# Mutating a minibinder against a MADS-box protein

An arginine stands out at one end of this binding site, its long, charged side chain sitting on a helix beside a largely hydrophobic patch. The target is a MADS-box domain-containing protein from the Pentapetalae group of flowering plants, and the binder is a 94-residue miniprotein. All structures and binding effects described here were predicted, not measured.

Target sequence: MGRAKLEIKPIQKSTNRQITYSKRKKGLIKKAYELSTLCDIDLALLMFSPSDRLCIFSSETRYTSHFFF

Starting binder: MERILRLFESAEFETVSEEDLTIEVAVDRERGLLLAKITVGGEYIRFQIRTPSEPSRIFKRVLLELVRALELDPEVVERVVERAAERIERRLRQ

Predicted structure:
């Protein structure tokens, strides 16, 4: 009995974390673009989550970037 | 795009982790690429770069900036990224 605590599950907290990660995806794409330009490098970024589609950013085609949500 | 995904499936990665942050890094010498897989919770990020100069320093900078954008514990991020960067540095010296 001592190992089980009655906790209101962190469903709301889990939802908040998922929203936070979603906002970070946009920031990650922006950061990747900035880094590819600042460092003059070819960069491809792929982002996955269990609940979301694959998001892709690529600077390899010089003037083309692709996203999927 | 499919070719990028296949690179991440076939490359030989070295893994470092602390808490819920896992970073895997690899060097693909045939294609001149540096690869990273970053996993946090149920979400993961992969990136690859090609750079003509200072590959260790630039890889570490890119890795650090992207992982910092995930807003994790900054001490954990620093330790794990440093370990991952050391793995890449060793691989590039071989």
């Amino acid at each position: 009995m001592g190992r089980a605590k009655l906790e209101i599950k962190p469903i709301q907290k889990s939802t908040n974390r998922q929203i936070t990660y979603s906002k970070r995806k946009k920031g990650l794409i922006k950061k990747a673009y900035e880094l590819s330009t600042l460092c003059d490098i070819d960069l491809a970024l792929l982002m996955f989550s269990p609940s979301d589609r694959l998001c892709i950013f690529s600077s390899e085609t010089r003037y083309t970037s692709h996203f999927f949500f | 795009m499919e070719r990028i995904l296949r690179l991440f499936e076939s490359a030989e990665f070295e893994t470092v982790s602390e808490e819920d942050l896992t970073i895997e890094v690899a060097v693909d010498r045939e294609r001149g690429l540096l690869l990273a897989k970053i996993t946090v919770g149920g979400e993961y990020i992969r990136f690859q770069i090609r750079t003509p100069s200072e590959p260790s320093r630039i890889f570490k900078r890119v890795l650090l900036e992207l992982v910092r954008a995930l807003e994790l514990d900054p001490e954990v991020v620093e330790r794990v990224v440093e370990r991952a960067a050391e793995r890449i540095e060793r691989r590039l010296r071989q």

That arginine is the target's Arg24. In the starting model, the binder's second helix lay along the target helix that carries it. The binder's fourth strand paired with the target strand running from Asp42 to Phe48, and its first helix covered target Leu46. Each trial mutated one binder residue in the baseline, meaning the best design so far.

## Trial 1: V62A

Under V62A, predicted binding was essentially unaffected. Val62, on the binder's second helix, had only grazed target Leu35, Ile41 and Leu43, and alanine kept just a light touch on Leu35. Such loose packing probably left little to lose. The starting design remained the baseline.

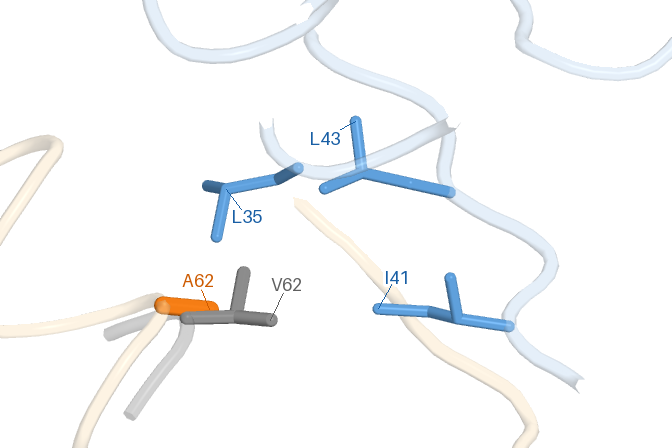
V62A near target Leu35, Ile41 and Leu43, with the old side chain gray, the new one orange and target residues blue. The close-ups each come from a single predicted structure, whose polar contacts are dashed; a bond that most other predictions lack is treated as absent in the text.

## Trial 2: E71D

Next came E71D, and computed affinity was maintained. Glu71, in a binder loop, had packed against target Arg24 and formed a salt bridge with it. Aspartate did both despite being one methylene shorter, so either acid seemed able to reach. The baseline stood.

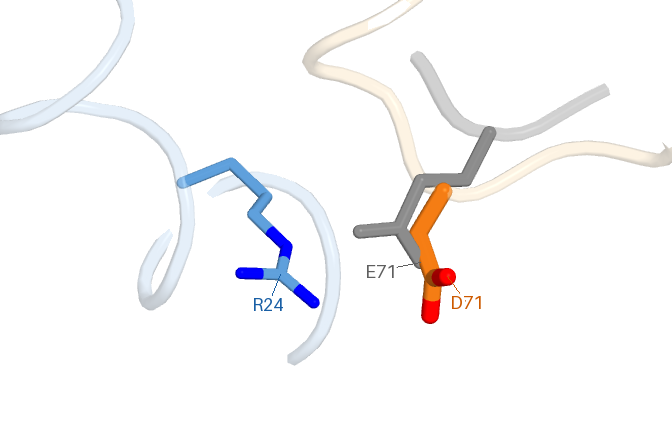
E71D beside target Arg24.

## Trial 3: A69L

With A69L, the modelled binder appeared to hold the target more tightly. Ala69, on the second helix, had rested on target Leu28 alone. Leucine also reached Lys31, whose hydrocarbon stem offers a greasy surface, and binder Val62 settled against target Leu35. Covering more of the target helix likely explained the gain. A69L joined the baseline.

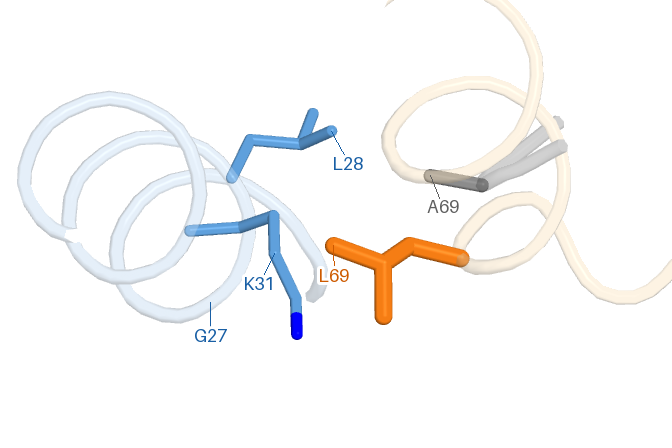
A69L with target Gly27, Leu28 and Lys31.

## Trial 4: I58L

If I58L was made, binding was expected to be comparable. Ile58, also on the second helix, had packed against target Ile41, whereas leucine leaned on Cys39. This looked like an even exchange of hydrophobic contacts, and Ile58 stayed.

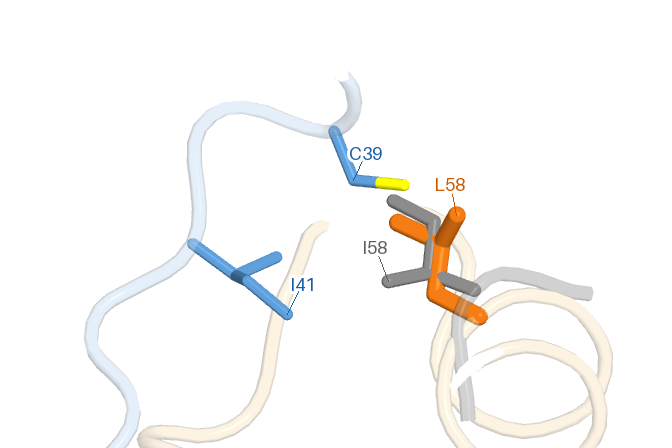
I58L with target Cys39 and Ile41.

## Trial 5: Q48F

The Q48F mutant was predicted to bind much as the baseline did. Gln48, on the binder's fourth strand, had lain against target Ala44 and shared a backbone hydrogen bond with it. Phenylalanine preserved both interactions but found no further partner. Binder Phe8 and Arg50 picked up packing on target Leu46 and Asp42, respectively, without evident benefit. The mutation was not kept.

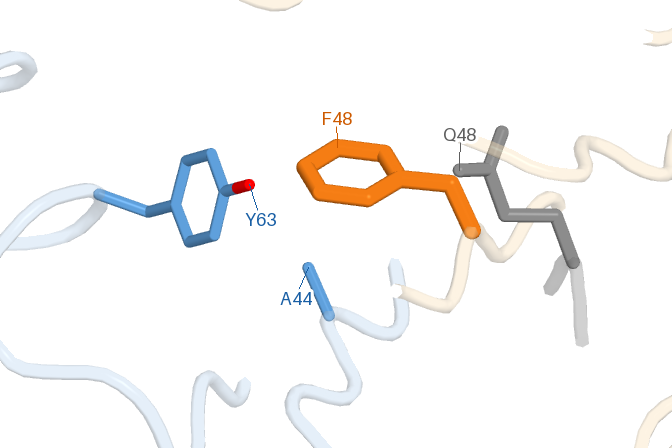
Q48F with target Ala44 and Tyr63.

## Trial 6: L70E

L70E was tried, and binding held steady in the model. Leu70, on the second helix, had only brushed target Leu28 in this baseline. Glutamate instead packed on target Arg24 and formed a salt bridge, while binder Tyr44 gained a hydrogen bond to target Asp52. Polar groups must give up water to pair, which may be why these additions brought no net gain. Leu70 was retained.

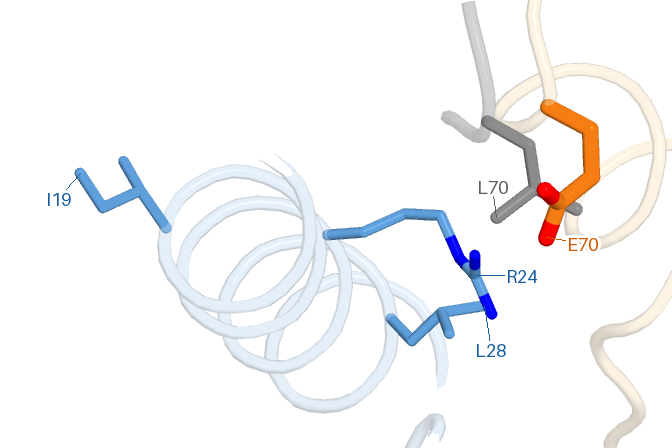
L70E with target Ile19, Arg24 and Leu28.

## Trial 7: V62R

Under V62R, predicted binding was far worse. Binder Val62 had been packing on target Leu35, but the arginine mutant could not be placed reliably on the target, leaving no contacts to interpret. Since alanine had been tolerated here, the likely problem was forcing a long, charged side chain into a hydrophobic space. The baseline kept Val62.

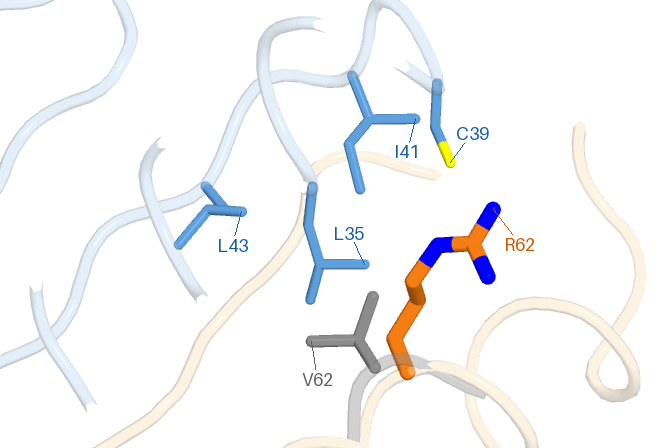
V62R with target Leu35, Cys39, Ile41 and Leu43.

## Trial 8: L66Y

L66Y followed, and computed affinity worsened. Leu66, on the second helix, had nestled among target Leu28, Lys31 and Leu35. Tyrosine kept these partners, reached Ala32 and Leu45, and hydrogen-bonded to the backbone of Leu28 and Ala32.

The fourth strand, however, lost the backbone hydrogen bond from binder Tyr44 to target Phe48, along with the packing of binder Ile45 on target Met47. The bulky ring may have levered the binder out of position, enriching one spot at the expense of the strand pairing. Leu66 stayed.

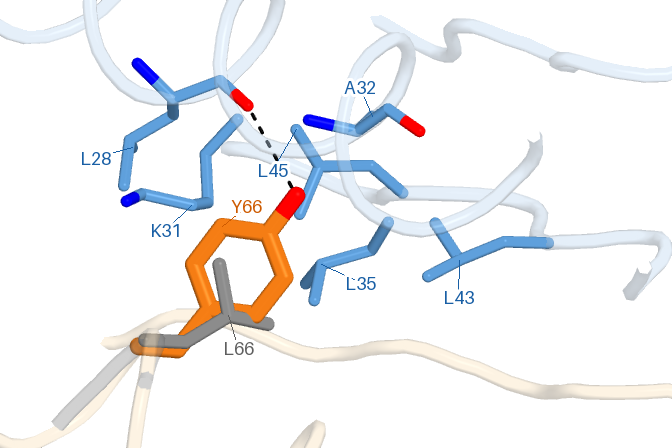
L66Y with target Leu28, Lys31, Ala32, Leu35, Leu43 and Leu45, the old binder laid onto the new pose.

## Trial 9: Q48L

With Q48L, the binder appeared to grip more tightly in the prediction. Leucine preserved glutamine's backbone hydrogen bond and packing with target Ala44, and it added contact with Phe68 in the target's tail. Binder Phe8 also packed on target Leu46, but that had happened with Q48F too. The Phe68 contact, which phenylalanine had not made, was therefore the likelier source of the gain. Q48L was carried forward alongside A69L.

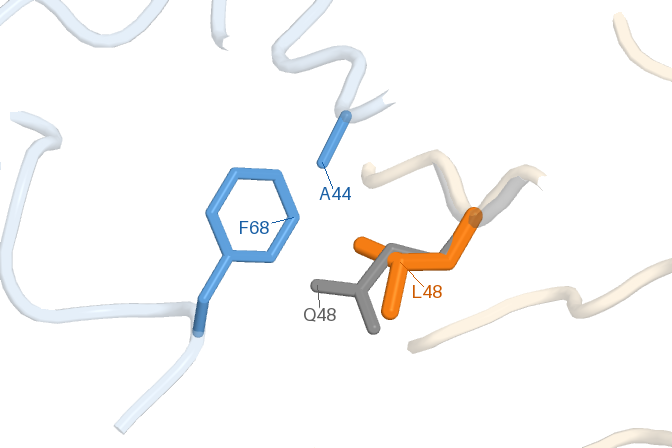
Q48L with target Ala44 and Phe68, the old binder laid onto the new pose.

## Trial 10: E43S

If E43S was made, modelled binding was likely to be comparable. Glu43, on the fourth strand, had formed a salt bridge with target Arg24, which serine scarcely reached. The backbone hydrogen bond between binder Leu70 and that arginine also disappeared. Neither interaction seemed essential, and the baseline was unchanged.

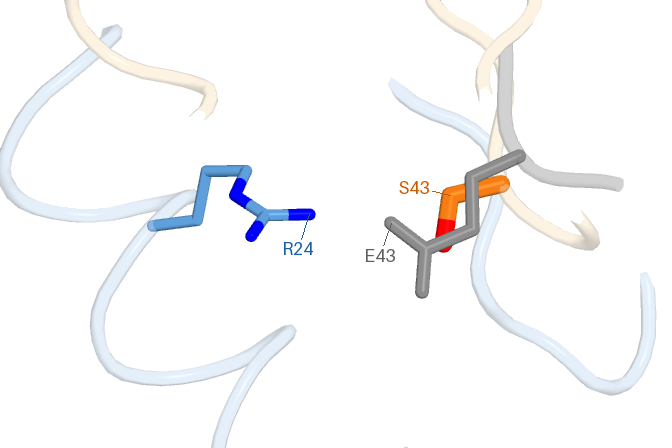
E43S beside target Arg24.

## Trial 11: L70F

The L70F mutant was expected to bind more avidly than the baseline. Binder Leu70 had packed on target Arg24 and made a backbone hydrogen bond to it. Phenylalanine gave up that bond but spanned both Arg24 and Leu28, while binder Ile45 gained packing on target Leu45. An aromatic ring can lie against an arginine and cover a leucine at once, which plausibly suited this spot. L70F entered the baseline.

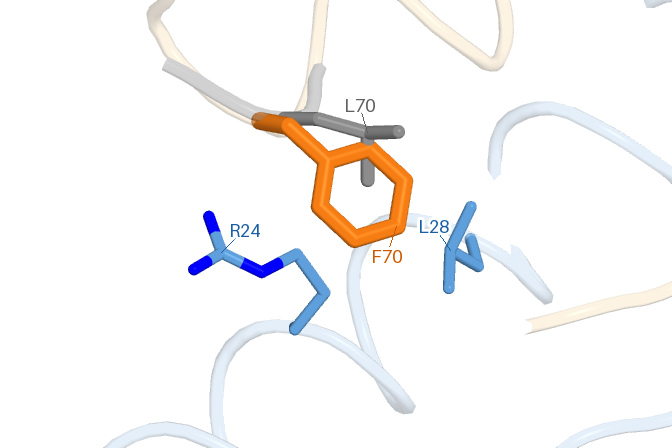
L70F with target Arg24 and Leu28.

## Trial 12: I45V

I45V was tried, and binding held level according to the model. Ile45, on the fourth strand, had contacted target Leu28, Leu45 and Met47, and the shorter valine kept only Met47. A new salt bridge between binder Arg50 and target Asp42 may have compensated, or the lost packing may have mattered little. Ile45 remained.

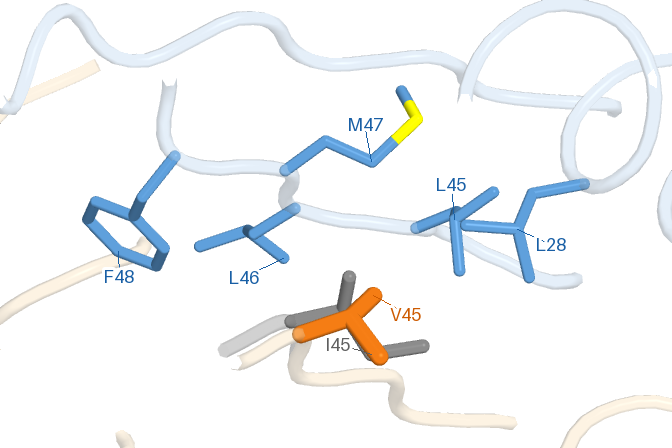
I45V with target Leu28, Leu45, Leu46, Met47 and Phe48.

## Trial 13: V67A

Under V67A, predicted binding was about the same. Neither valine nor alanine at this second-helix position made lasting contact with the target. Elsewhere, binder Arg50 formed a salt bridge with target Asp42 and binder Pro52 touched target Ile41, to no clear advantage. The mutation was set aside.

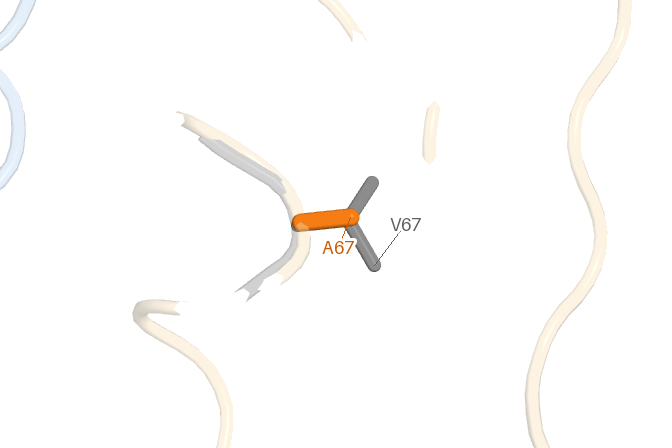
V67A, with no target residue close enough to be drawn.

## Trial 14: F70V

F70V came next, and computed affinity fell. Where binder Phe70 had covered target Arg24 and Leu28, valine hardly reached Arg24. Binder Ile45 lost its packing on target Leu45, and binder Leu69 lost a backbone hydrogen bond to Arg24. A salt bridge from binder Glu65 to target Lys31 did not make up the difference. Valine was probably too short to do the ring's work, and Phe70 stayed.

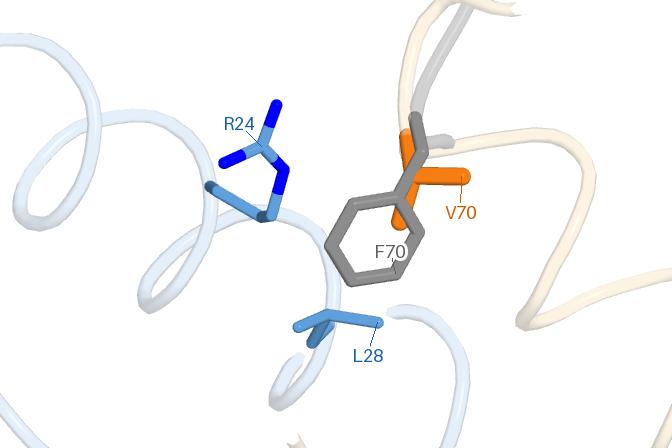
F70V with target Arg24 and Leu28.

## Trial 15: F47M

With F47M, the modelled binder appeared to hold less tightly. Phe47, on the fourth strand, had packed on target Leu45, and methionine touched both Leu45 and Leu43. Binder Met1 gained contact with target Leu54, but binder Leu5, Phe8 and Ile45 lost their packing on target Leu54, Leu46 and Leu45, respectively. The rigid ring may have braced the surrounding interface in a way that flexible methionine could not. Phe47 was retained.

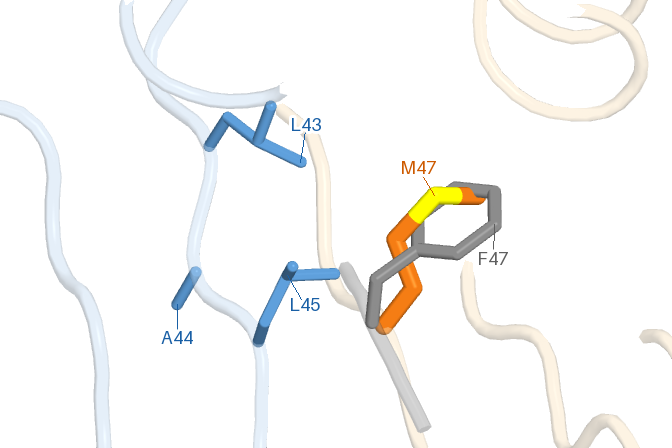
F47M with target Leu43, Ala44 and Leu45.

## Trial 16: R31E

If R31E was made, binding was expected to be similar. Arg31, in a binder loop, had only skimmed target Phe68 and Phe69, and glutamate made no persistent contact. The position was probably too peripheral for a charge reversal to matter. The baseline stood.

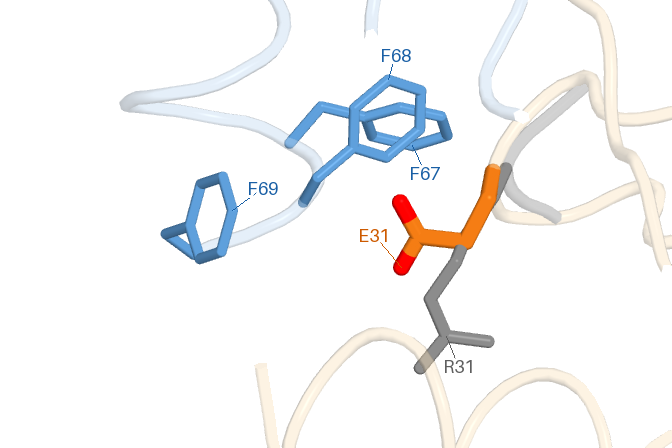
R31E near target Phe67, Phe68 and Phe69.

## The final design

The best design carried Q48L/A69L/L70F. It was predicted to bind far better than the starting design, and its interface was modelled with confidence.

Final binder: MERILRLFESAEFETVSEEDLTIEVAVDRERGLLLAKITVGGEYIRFLIRTPSEPSRIFKRVLLELVRLFELDPEVVERVVERAAERIERRLRQ

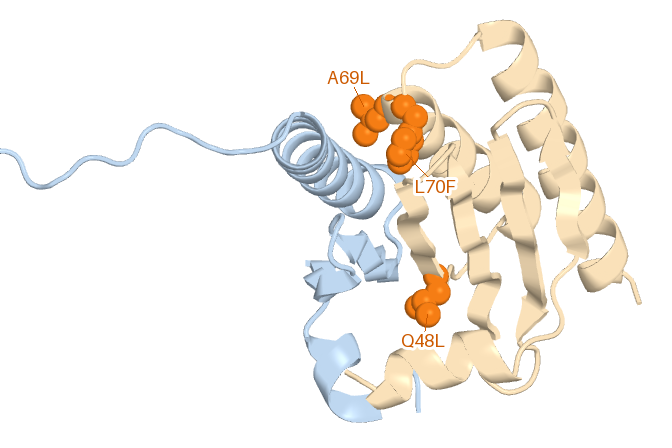
The whole final complex, with the target pale blue, the binder pale orange and the side chains that differ from the start as orange spheres.

## What this target wants from a binder

The predictions favored a paired strand flanked by well-fitted hydrophobic side chains. Binder Arg46, Leu48 and Arg50 anchored that strand through backbone hydrogen bonds to target Leu46, Ala44 and Asp42. Along it, the models preferred phenylalanine at binder position 47, against target Leu45, and leucine at 48, reaching target Phe68. The binder's first helix added hydrophobic cover over target Leu46 and Leu54.

On the second helix, the predictions favored a small nonpolar residue at 62, leucines at 66 and 69 against the target's Leu28 and Lys31, and phenylalanine at 70 across target Arg24 and Leu28. Binder positions 31, 43, 45, 58, 67 and 71 tolerated the substitutions tried.

The choices to avoid, by these predictions, were arginine at binder position 62, tyrosine at 66, methionine at 47 and valine in place of Phe70. Adding or removing a salt bridge to target Arg24 changed little. Extra hydrophobic contact was favored where it left the rest of the interface seated.